Designing an antibody Fv against a Dictyostelium lipoyl-binding domain

The target is the lipoyl-binding domain of putative glycine cleavage system H protein 3 from Dictyostelium discoideum.

Target sequence: TCTLGITKYASDQLKSIVNINLPDLNSTITRKQPFGNIESTKTVADLFSDVDGKAVLLNSDVIVDPTIVSHSPEDKGWLIKME

Starting Fv, numbered sequentially along each chain: VH: QVQLQQSGADLVRPGASVKLSCTASGFTIAEKNIHWVKQRPEQGLEWIGRILALNGNIKYAPKFQDKATLTADTSSNTAYLQLSSLTSEDTAVYYCGRIYTNASWGQGTTLTVSS VL: DIVMTQSQKLMSTSVGDRVSITCKASQIVGMQVAWYQQKPGQSPKPLIYLASFRHTGVPDRFTGSGSGTDFTLTINNVQSDDLADYFCLQYRFYPFTFGAGTKLELK

Predicted starting complex, target first:
Amino acid sequence: TCTLGITKYASDQLKSIVNINLPDLNSTITRKQPFGNIESTKTVADLFSDVDGKAVLLNSDVIVDPTIVSHSPEDKGWLIKME
Amino acid sequence: QVQLQQSGADLVRPGASVKLSCTASGFTIAEKNIHWVKQRPEQGLEWIGRILALNGNIKYAPKFQDKATLTADTSSNTAYLQLSSLTSEDTAVYYCGRIYTNASWGQGTTLTVSS
Amino acid sequence: DIVMTQSQKLMSTSVGDRVSITCKASQIVGMQVAWYQQKPGQSPKPLIYLASFRHTGVPDRFTGSGSGTDFTLTINNVQSDDLADYFCLQYRFYPFTFGAGTKLELK
């Protein structure tokens, strides 16, 4: 089981995050293919996994409040958990 | 299996309002951005906007800002597109869908505005 | 608004041919471009996202390429089932915008 998110550096480059698109629960995540994206006020950033797996948990807190990704990207701002 | 089932064809008079529905199965709409698209034969596809019901975030294309209202009912797993002050320019097929990695679209709803 | 231009409105081809459908953005959109197929009376079917990634179930003969402003959908070994309208979509900047479409028909 691993946890996917973005780095503080990536969060800082996106500025004001306003929306997040995460995969369906239990969907297959393929290495080097995007699994979702993050929308900021000016751009969209695609999310990639370094490993293959299955999305087993989505962070509903960041869907409700995307600013969590901006303020706590490497802790509370995790995006999905994989097996 | 992911599916989006849209309401049936409708015939309405100019000046009226209509509310089109889009019911999801195989996923929960509350956590997904649901997009709406208008299609006319000679004008092609136009993005109307999208809604994320879980946080109430809605984005409209500027040309639809005063025409369209997006809502959702999480208890019935249904998204809605309301169109107001209908004119003949609103005659079109309307699609709901998901864009990007998990893209899927409903079958479309034909709206005819005629006097 | 970003204009997505598909300069070829109609293309005639034969089964077995290789066809390339182009789409040009009026400003840089990175790789945030998708391709859709639509047959008469049907909803658009997703083919490609992020310029080059095929959606599940899309045959390998469909490939997408390009970045920035110039994008191409290539269909190798065209089949009769591929006769349809093809649309590009940019989803980098609001409002999202579609190309006007390219109709592919048999000679």
């Amino acid at each position: 089981t691993c946890t996917l998110g973005i780095t503080k550096y990536a969060s800082d480059q996106l500025k004001s995050i306003v929306n997040i698109n995460l995969p369906d629960l239990n969907s297959t995540i393929t290495r080097k293919q995007p699994f979702g994206n993050i929308e900021s006020t000016k751009t969209v950033a695609d999310l990639f996994s370094d490993v293959d797996g299955k999305a087993v948990l989505l962070n509903s807190d960041v869907i409700v409040d995307p600013t969590i990704v901006s303020h706590s990207p490497e802790d509370k701002g995790w995006l999905i958990k994989m097996e | 299996q992911v599916q989006l089932q849209q309401s049936g064809a409708d015939l309405v008079r100019p000046g009226a309002s209509v509310k089109l529905s889009c019911t999801a199965s195989g996923f929960t709409i509350a956590e997904k951005n649901i997009h709406w698209v208008k299609q006319r034969p000679e004008q092609g596809l136009e993005w109307i906007g999208r809604i994320l019901a879980l946080n109430g975030n809605i984005k409209y294309a500027p040309k639809f800002q005063d025409k369209a209202t997006l809502t959702a009912d999480t208890s019935s797993n249904t998204a809605y597109l309301q169109l107001s002050s209908l004119t003949s320019e609103d005659t079109a097929v309307y699609y709901c869908g998901r864009i990007y990695t998990n893209a899927s679209w409903g079958q479309g709803t034909t709206l005819t505005v005629s006097s | 608004d970003i204009v997505m231009t598909q300069s070829q409105k109609l293309m005639s081809t034969s089964v077995g041919d290789r066809v390339s459908i182009t789409c040009k953005a009026s400003q840089i959109v990175g790789m945030q471009v998708a391709w859709y197929q639509q047959k008469p009376g049907q909803s658009p079917k997703p083919l490609i996202y992020l310029a080059s990634f095929r959606h599940t179930g899309v045959p390998d003969r469909f490939t997408g390429s390009g970045s920035g402003t110039d994008f191409t959908l290539t269909i190798n070994n065209v089949q009769s089932d591929d006769l349809a309208d093809y649309f590009c979509l940019q989803y980098r900047f609001y409002p999202f915008t579609f190309g006007a479409g390219t109709k592919l028909e048999l000679k």

Every structure and outcome here is a computational prediction, and none has been measured in an experiment.

What happens if we change VL Phe93 to Leu? The variant is predicted to stabilize the complex and becomes the incumbent, the design to beat. The phenyl ring rests against target Lys42, whereas the smaller leucine makes no lasting contact with the target, so the contacts do not explain the gain.

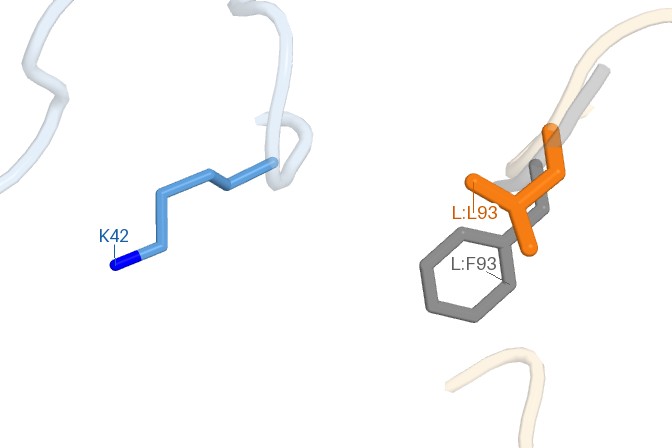
VL Phe93 to Leu near target Lys42, with the old side chain gray, the new one orange and target residues blue. Throughout, dashed lines are the polar contacts of just the one model drawn; the discussion ignores those that don't recur across predictions.

How about VL Tyr49 to Asp, in the framework? This is predicted to destabilize the complex, and tyrosine stays. Its ring lies against target Pro34, which aspartate only grazes. A short, charged side chain is probably a poor partner for proline's nonpolar ring.

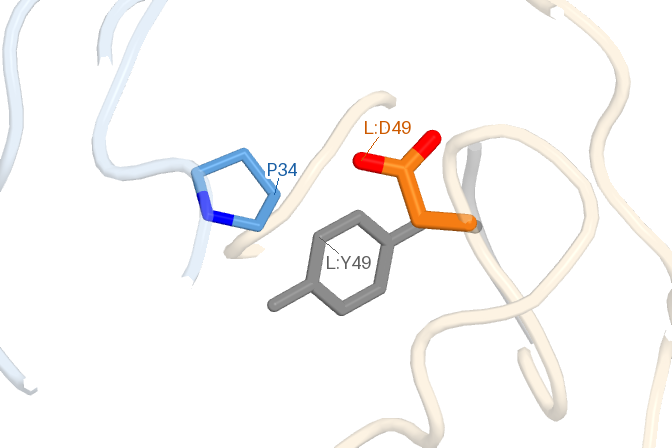
VL Tyr49 to Asp beside target Pro34.

What would you expect from VH Tyr100 to Asn? Strong destabilization is predicted, so the incumbent stands. This CDR-H3 tyrosine lies against target Gly36 and Asn37 and hydrogen bonds to the Gly36 backbone and Asp46. Asparagine cannot be placed reliably in the model, though it is plausibly too short to span that surface.

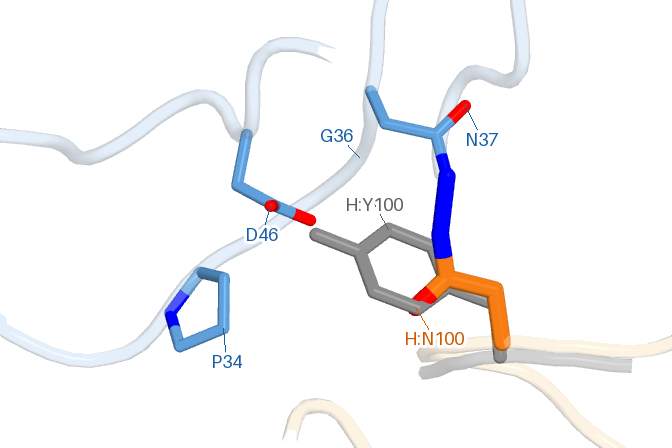
VH Tyr100 to Asn, with target Pro34, Gly36, Asn37 and Asp46.

Suppose we combine VH Tyr100 to Asp with VL Leu50 to Gln? The pair is predicted to destabilize the complex and is set aside. Aspartate keeps none of the tyrosine's contacts steadily. Glutamine still meets target Pro34 but trades Asp46 for Phe48. Losing the ring is a likely cost, although the two effects cannot be separated.

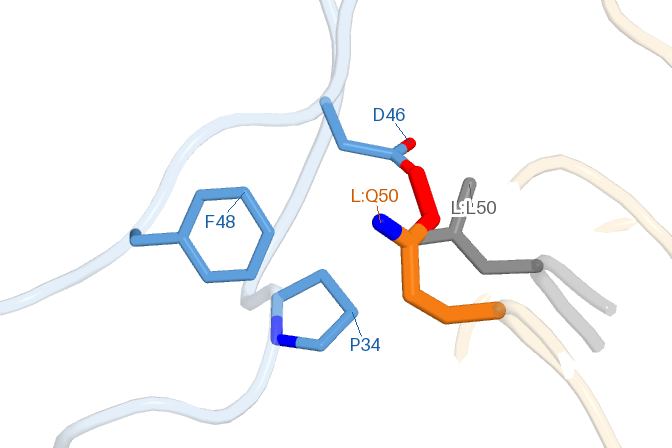
VL Leu50 to Gln, with target Pro34, Asp46 and Phe48.

What about VH Lys32 to Arg together with VH Asn102 to Gln? They are predicted to stabilize the complex, and both join the incumbent. Arginine keeps the salt bridge to target Asp24 and the hydrogen bond to the Leu22 backbone, but drops the one to Pro23. Glutamine retains asparagine's bond to the target's Asp24 backbone and, being longer, also leans on Pro23 and bonds to Ser27. This variant alone cannot apportion the credit.

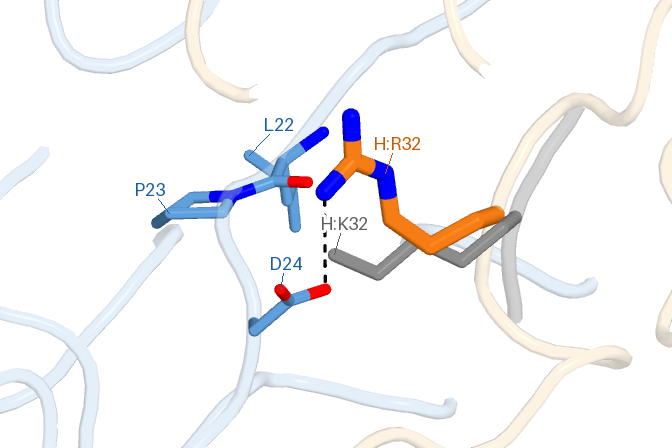
VH Lys32 to Arg beside target Leu22, Pro23 and Asp24.

How does VH Asn57 to Asp fare? It is predicted to destabilize the complex and is dropped. Asparagine hydrogen bonds to the backbone of target Val18, while aspartate hardly reaches that residue. The shapes are similar, so the loss of the amide's hydrogen bond donor may be responsible.

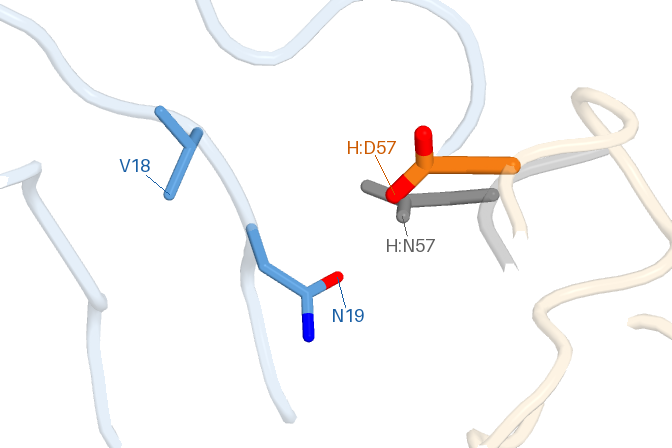
VH Asn57 to Asp near target Val18 and Asn19.

And VH Leu54 to Phe? The prediction is destabilization, so leucine remains. Both side chains sit against Ile63 and Val64 on a target helix, and phenylalanine also reaches Ser60. The contacts offer no clear reason for the result: touching more of the target need not mean fitting it better.

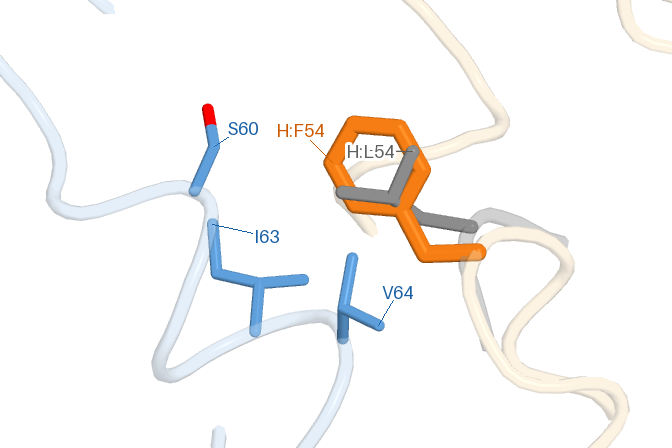
VH Leu54 to Phe, with target Ser60, Ile63 and Val64.

What follows from changing VL Tyr94 to Gln? This is predicted to destabilize the complex greatly, and the incumbent holds. Tyrosine hydrogen bonds to Glu39 on a target strand, which glutamine merely brushes. Glutamine can donate hydrogen bonds too, but it seems to lack the reach and rigidity needed here.

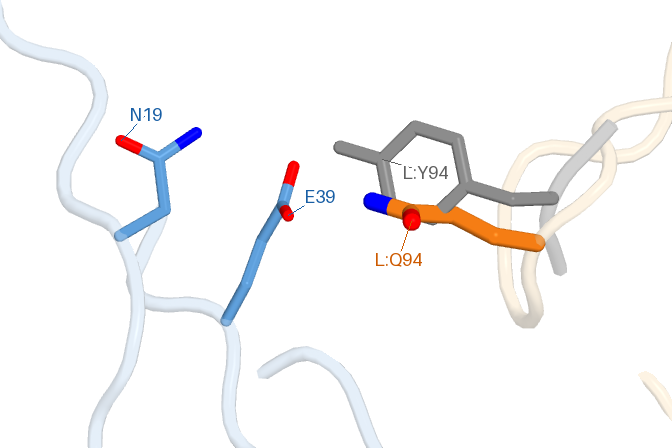
VL Tyr94 to Gln near target Asn19 and Glu39.

What if we change VL Tyr49 to Leu? The variant is predicted to stabilize the complex and takes over as incumbent. Leucine preserves the contact with target Pro34, while VL Leu50 and VL Phe53 gain contacts with target Phe48. Taken with the aspartate result, this suggests that a compact nonpolar side chain suits the proline and lets its neighbors settle closer.

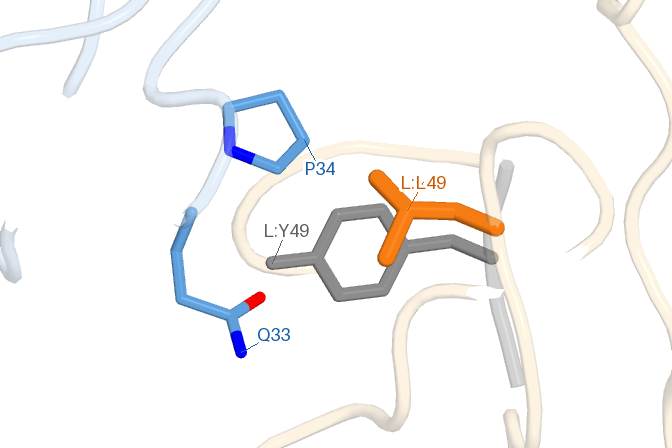
VL Tyr49 to Leu beside target Gln33 and Pro34.

How would you judge VL Tyr94 to Phe? A large destabilization is predicted, so tyrosine is retained. Phenylalanine touches target Glu39, Lys42 and Val44, and its backbone bonds to that of Lys42. Without the hydroxyl, however, the hydrogen bond to Glu39 disappears, and VH Tyr100 loses its own bond to that glutamate. Even a new salt bridge from VH Arg50 to target Glu39 apparently cannot compensate.

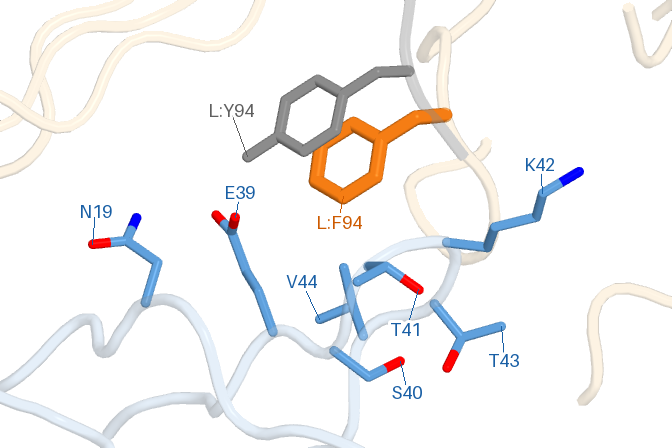
VL Tyr94 to Phe, with target Asn19 and Glu39 through Val44.

What does VH Tyr100 to Asn do in the present incumbent? Again it is predicted to destabilize the complex strongly, and it is discarded. The tyrosine is now modelled hydrogen bonding to target Asn21 and Glu39, whereas asparagine only skims Asn21 and Asn37. In either pose, a long aromatic side chain with a polar tip appears to matter.

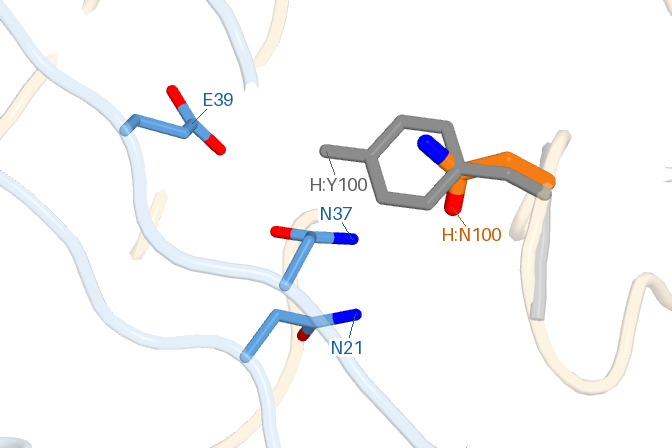
VH Tyr100 to Asn near target Asn21, Asn37 and Glu39.

Suppose we return VH Arg32 to Lys, keeping VH Gln102? The reversal is predicted to destabilize the complex, so arginine stays and earns credit of its own. Both residues form a salt bridge with target Asp24, and lysine even adds a bond to the Pro23 backbone. The reason is unclear, though lost contact between VH Phe27 and target Asp24 may contribute.

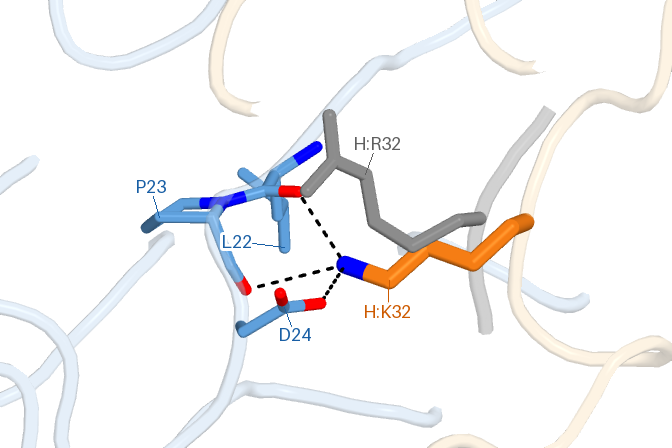
VH Arg32 to Lys, with target Leu22, Pro23 and Asp24.

What of VL Leu93 to Phe combined with VL Tyr94 to Phe? Together they are predicted to destabilize the complex sharply, and neither is kept. VL Phe93 touches target Thr43, where leucine has no steady partner, but VL Phe94 and VH Tyr100 again lack hydrogen bonds to target Glu39. Since VL Tyr94 to Phe is very costly alone, it probably drives this result.

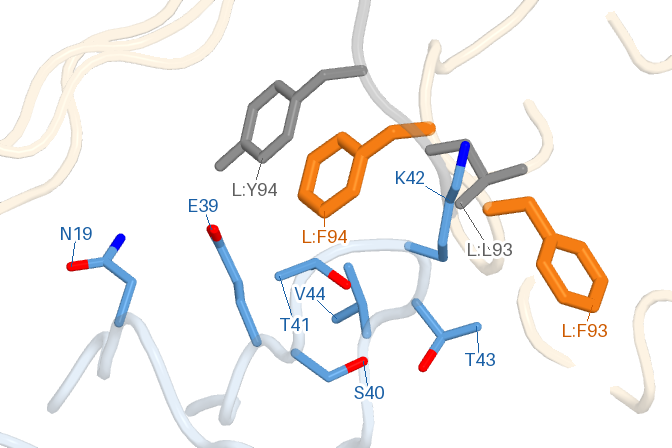
VL Leu93 to Phe and VL Tyr94 to Phe, with target Asn19 and Glu39 through Val44.

Where does VH Arg32 to Thr lead? It is predicted to destabilize the complex severely, leaving the incumbent in place. Short and uncharged, threonine loses both the salt bridge to target Asp24 and the bond to the Leu22 backbone. Lysine's milder penalty suggests that length and positive charge count for much here.

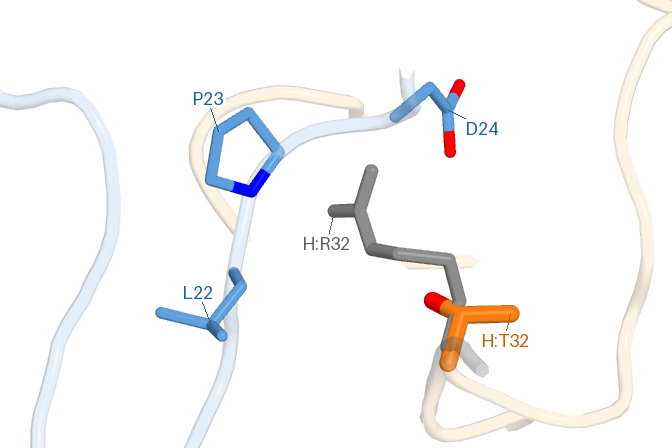
VH Arg32 to Thr near target Leu22, Pro23 and Asp24.

What would VH Phe27 to Trp do? The change is predicted to destabilize the complex and is not adopted. Phenylalanine rests on target Asp24, but tryptophan finds no stable contact, and VH Arg32 loses its bond to the target's Leu22 backbone. The bulkier ring may disturb the arrangement of CDR-H1.

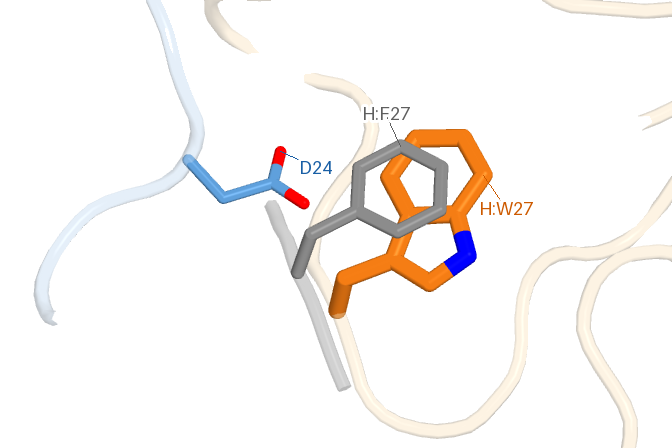
VH Phe27 to Trp beside target Asp24.

And how about VH Asn57 to His? Destabilization is predicted, and asparagine stays. Histidine gives up the hydrogen bond to the backbone of target Val18 and scarcely meets that residue. Considered alongside aspartate, this suggests that the site needs both a donor and the geometry to aim it.

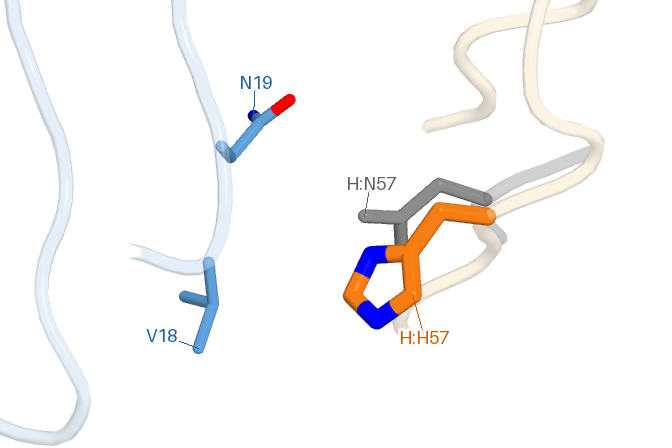
VH Asn57 to His near target Val18 and Asn19.

The best design overall carries VH Lys32 to Arg, VH Asn102 to Gln, VL Tyr49 to Leu and VL Phe93 to Leu. These changes are predicted to stabilize the complex greatly relative to the start, and the interface is modelled with confidence.

Final sequence: VH: QVQLQQSGADLVRPGASVKLSCTASGFTIAERNIHWVKQRPEQGLEWIGRILALNGNIKYAPKFQDKATLTADTSSNTAYLQLSSLTSEDTAVYYCGRIYTQASWGQGTTLTVSS VL: DIVMTQSQKLMSTSVGDRVSITCKASQIVGMQVAWYQQKPGQSPKPLILLASFRHTGVPDRFTGSGSGTDFTLTINNVQSDDLADYFCLQYRLYPFTFGAGTKLELK

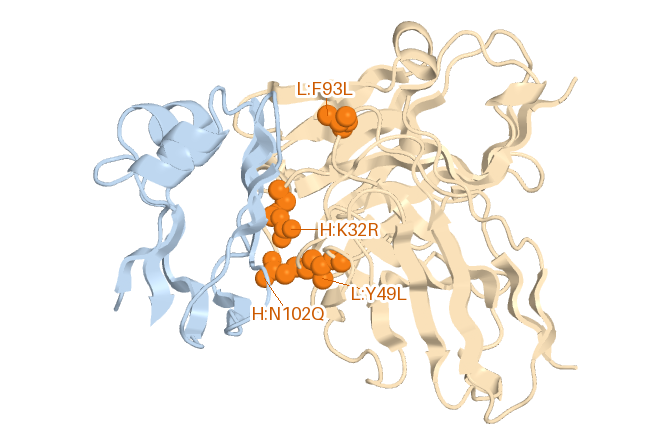
The final complex, with the target pale blue, the binder pale orange and side chains that differ from the start as orange spheres.

So what does this target want from a binder? The predictions most strongly favor tyrosines at VH 100 and VL 94, both hydrogen bonding to target Glu39, and a long, positive side chain at VH 32, preferably arginine, facing target Asp24. They also favor asparagine at VH 57 for the target's Val18 backbone. Glutamine at VH 102 reaches target Ser27, although its benefit is never isolated.

For nonpolar contacts, the predictions prefer moderate size: leucine at VL 49 against target Pro34, leucine at VH 54 against target Ile63 and Val64, and phenylalanine at VH 27. Leucine is also favored at VL 93, without a steady contact to explain it. They argue against larger rings at VH 27 and VH 54, aspartate at VL 49 or VH 57, and above all a short, neutral residue at VH 32 or the loss of either tyrosine that bonds to target Glu39.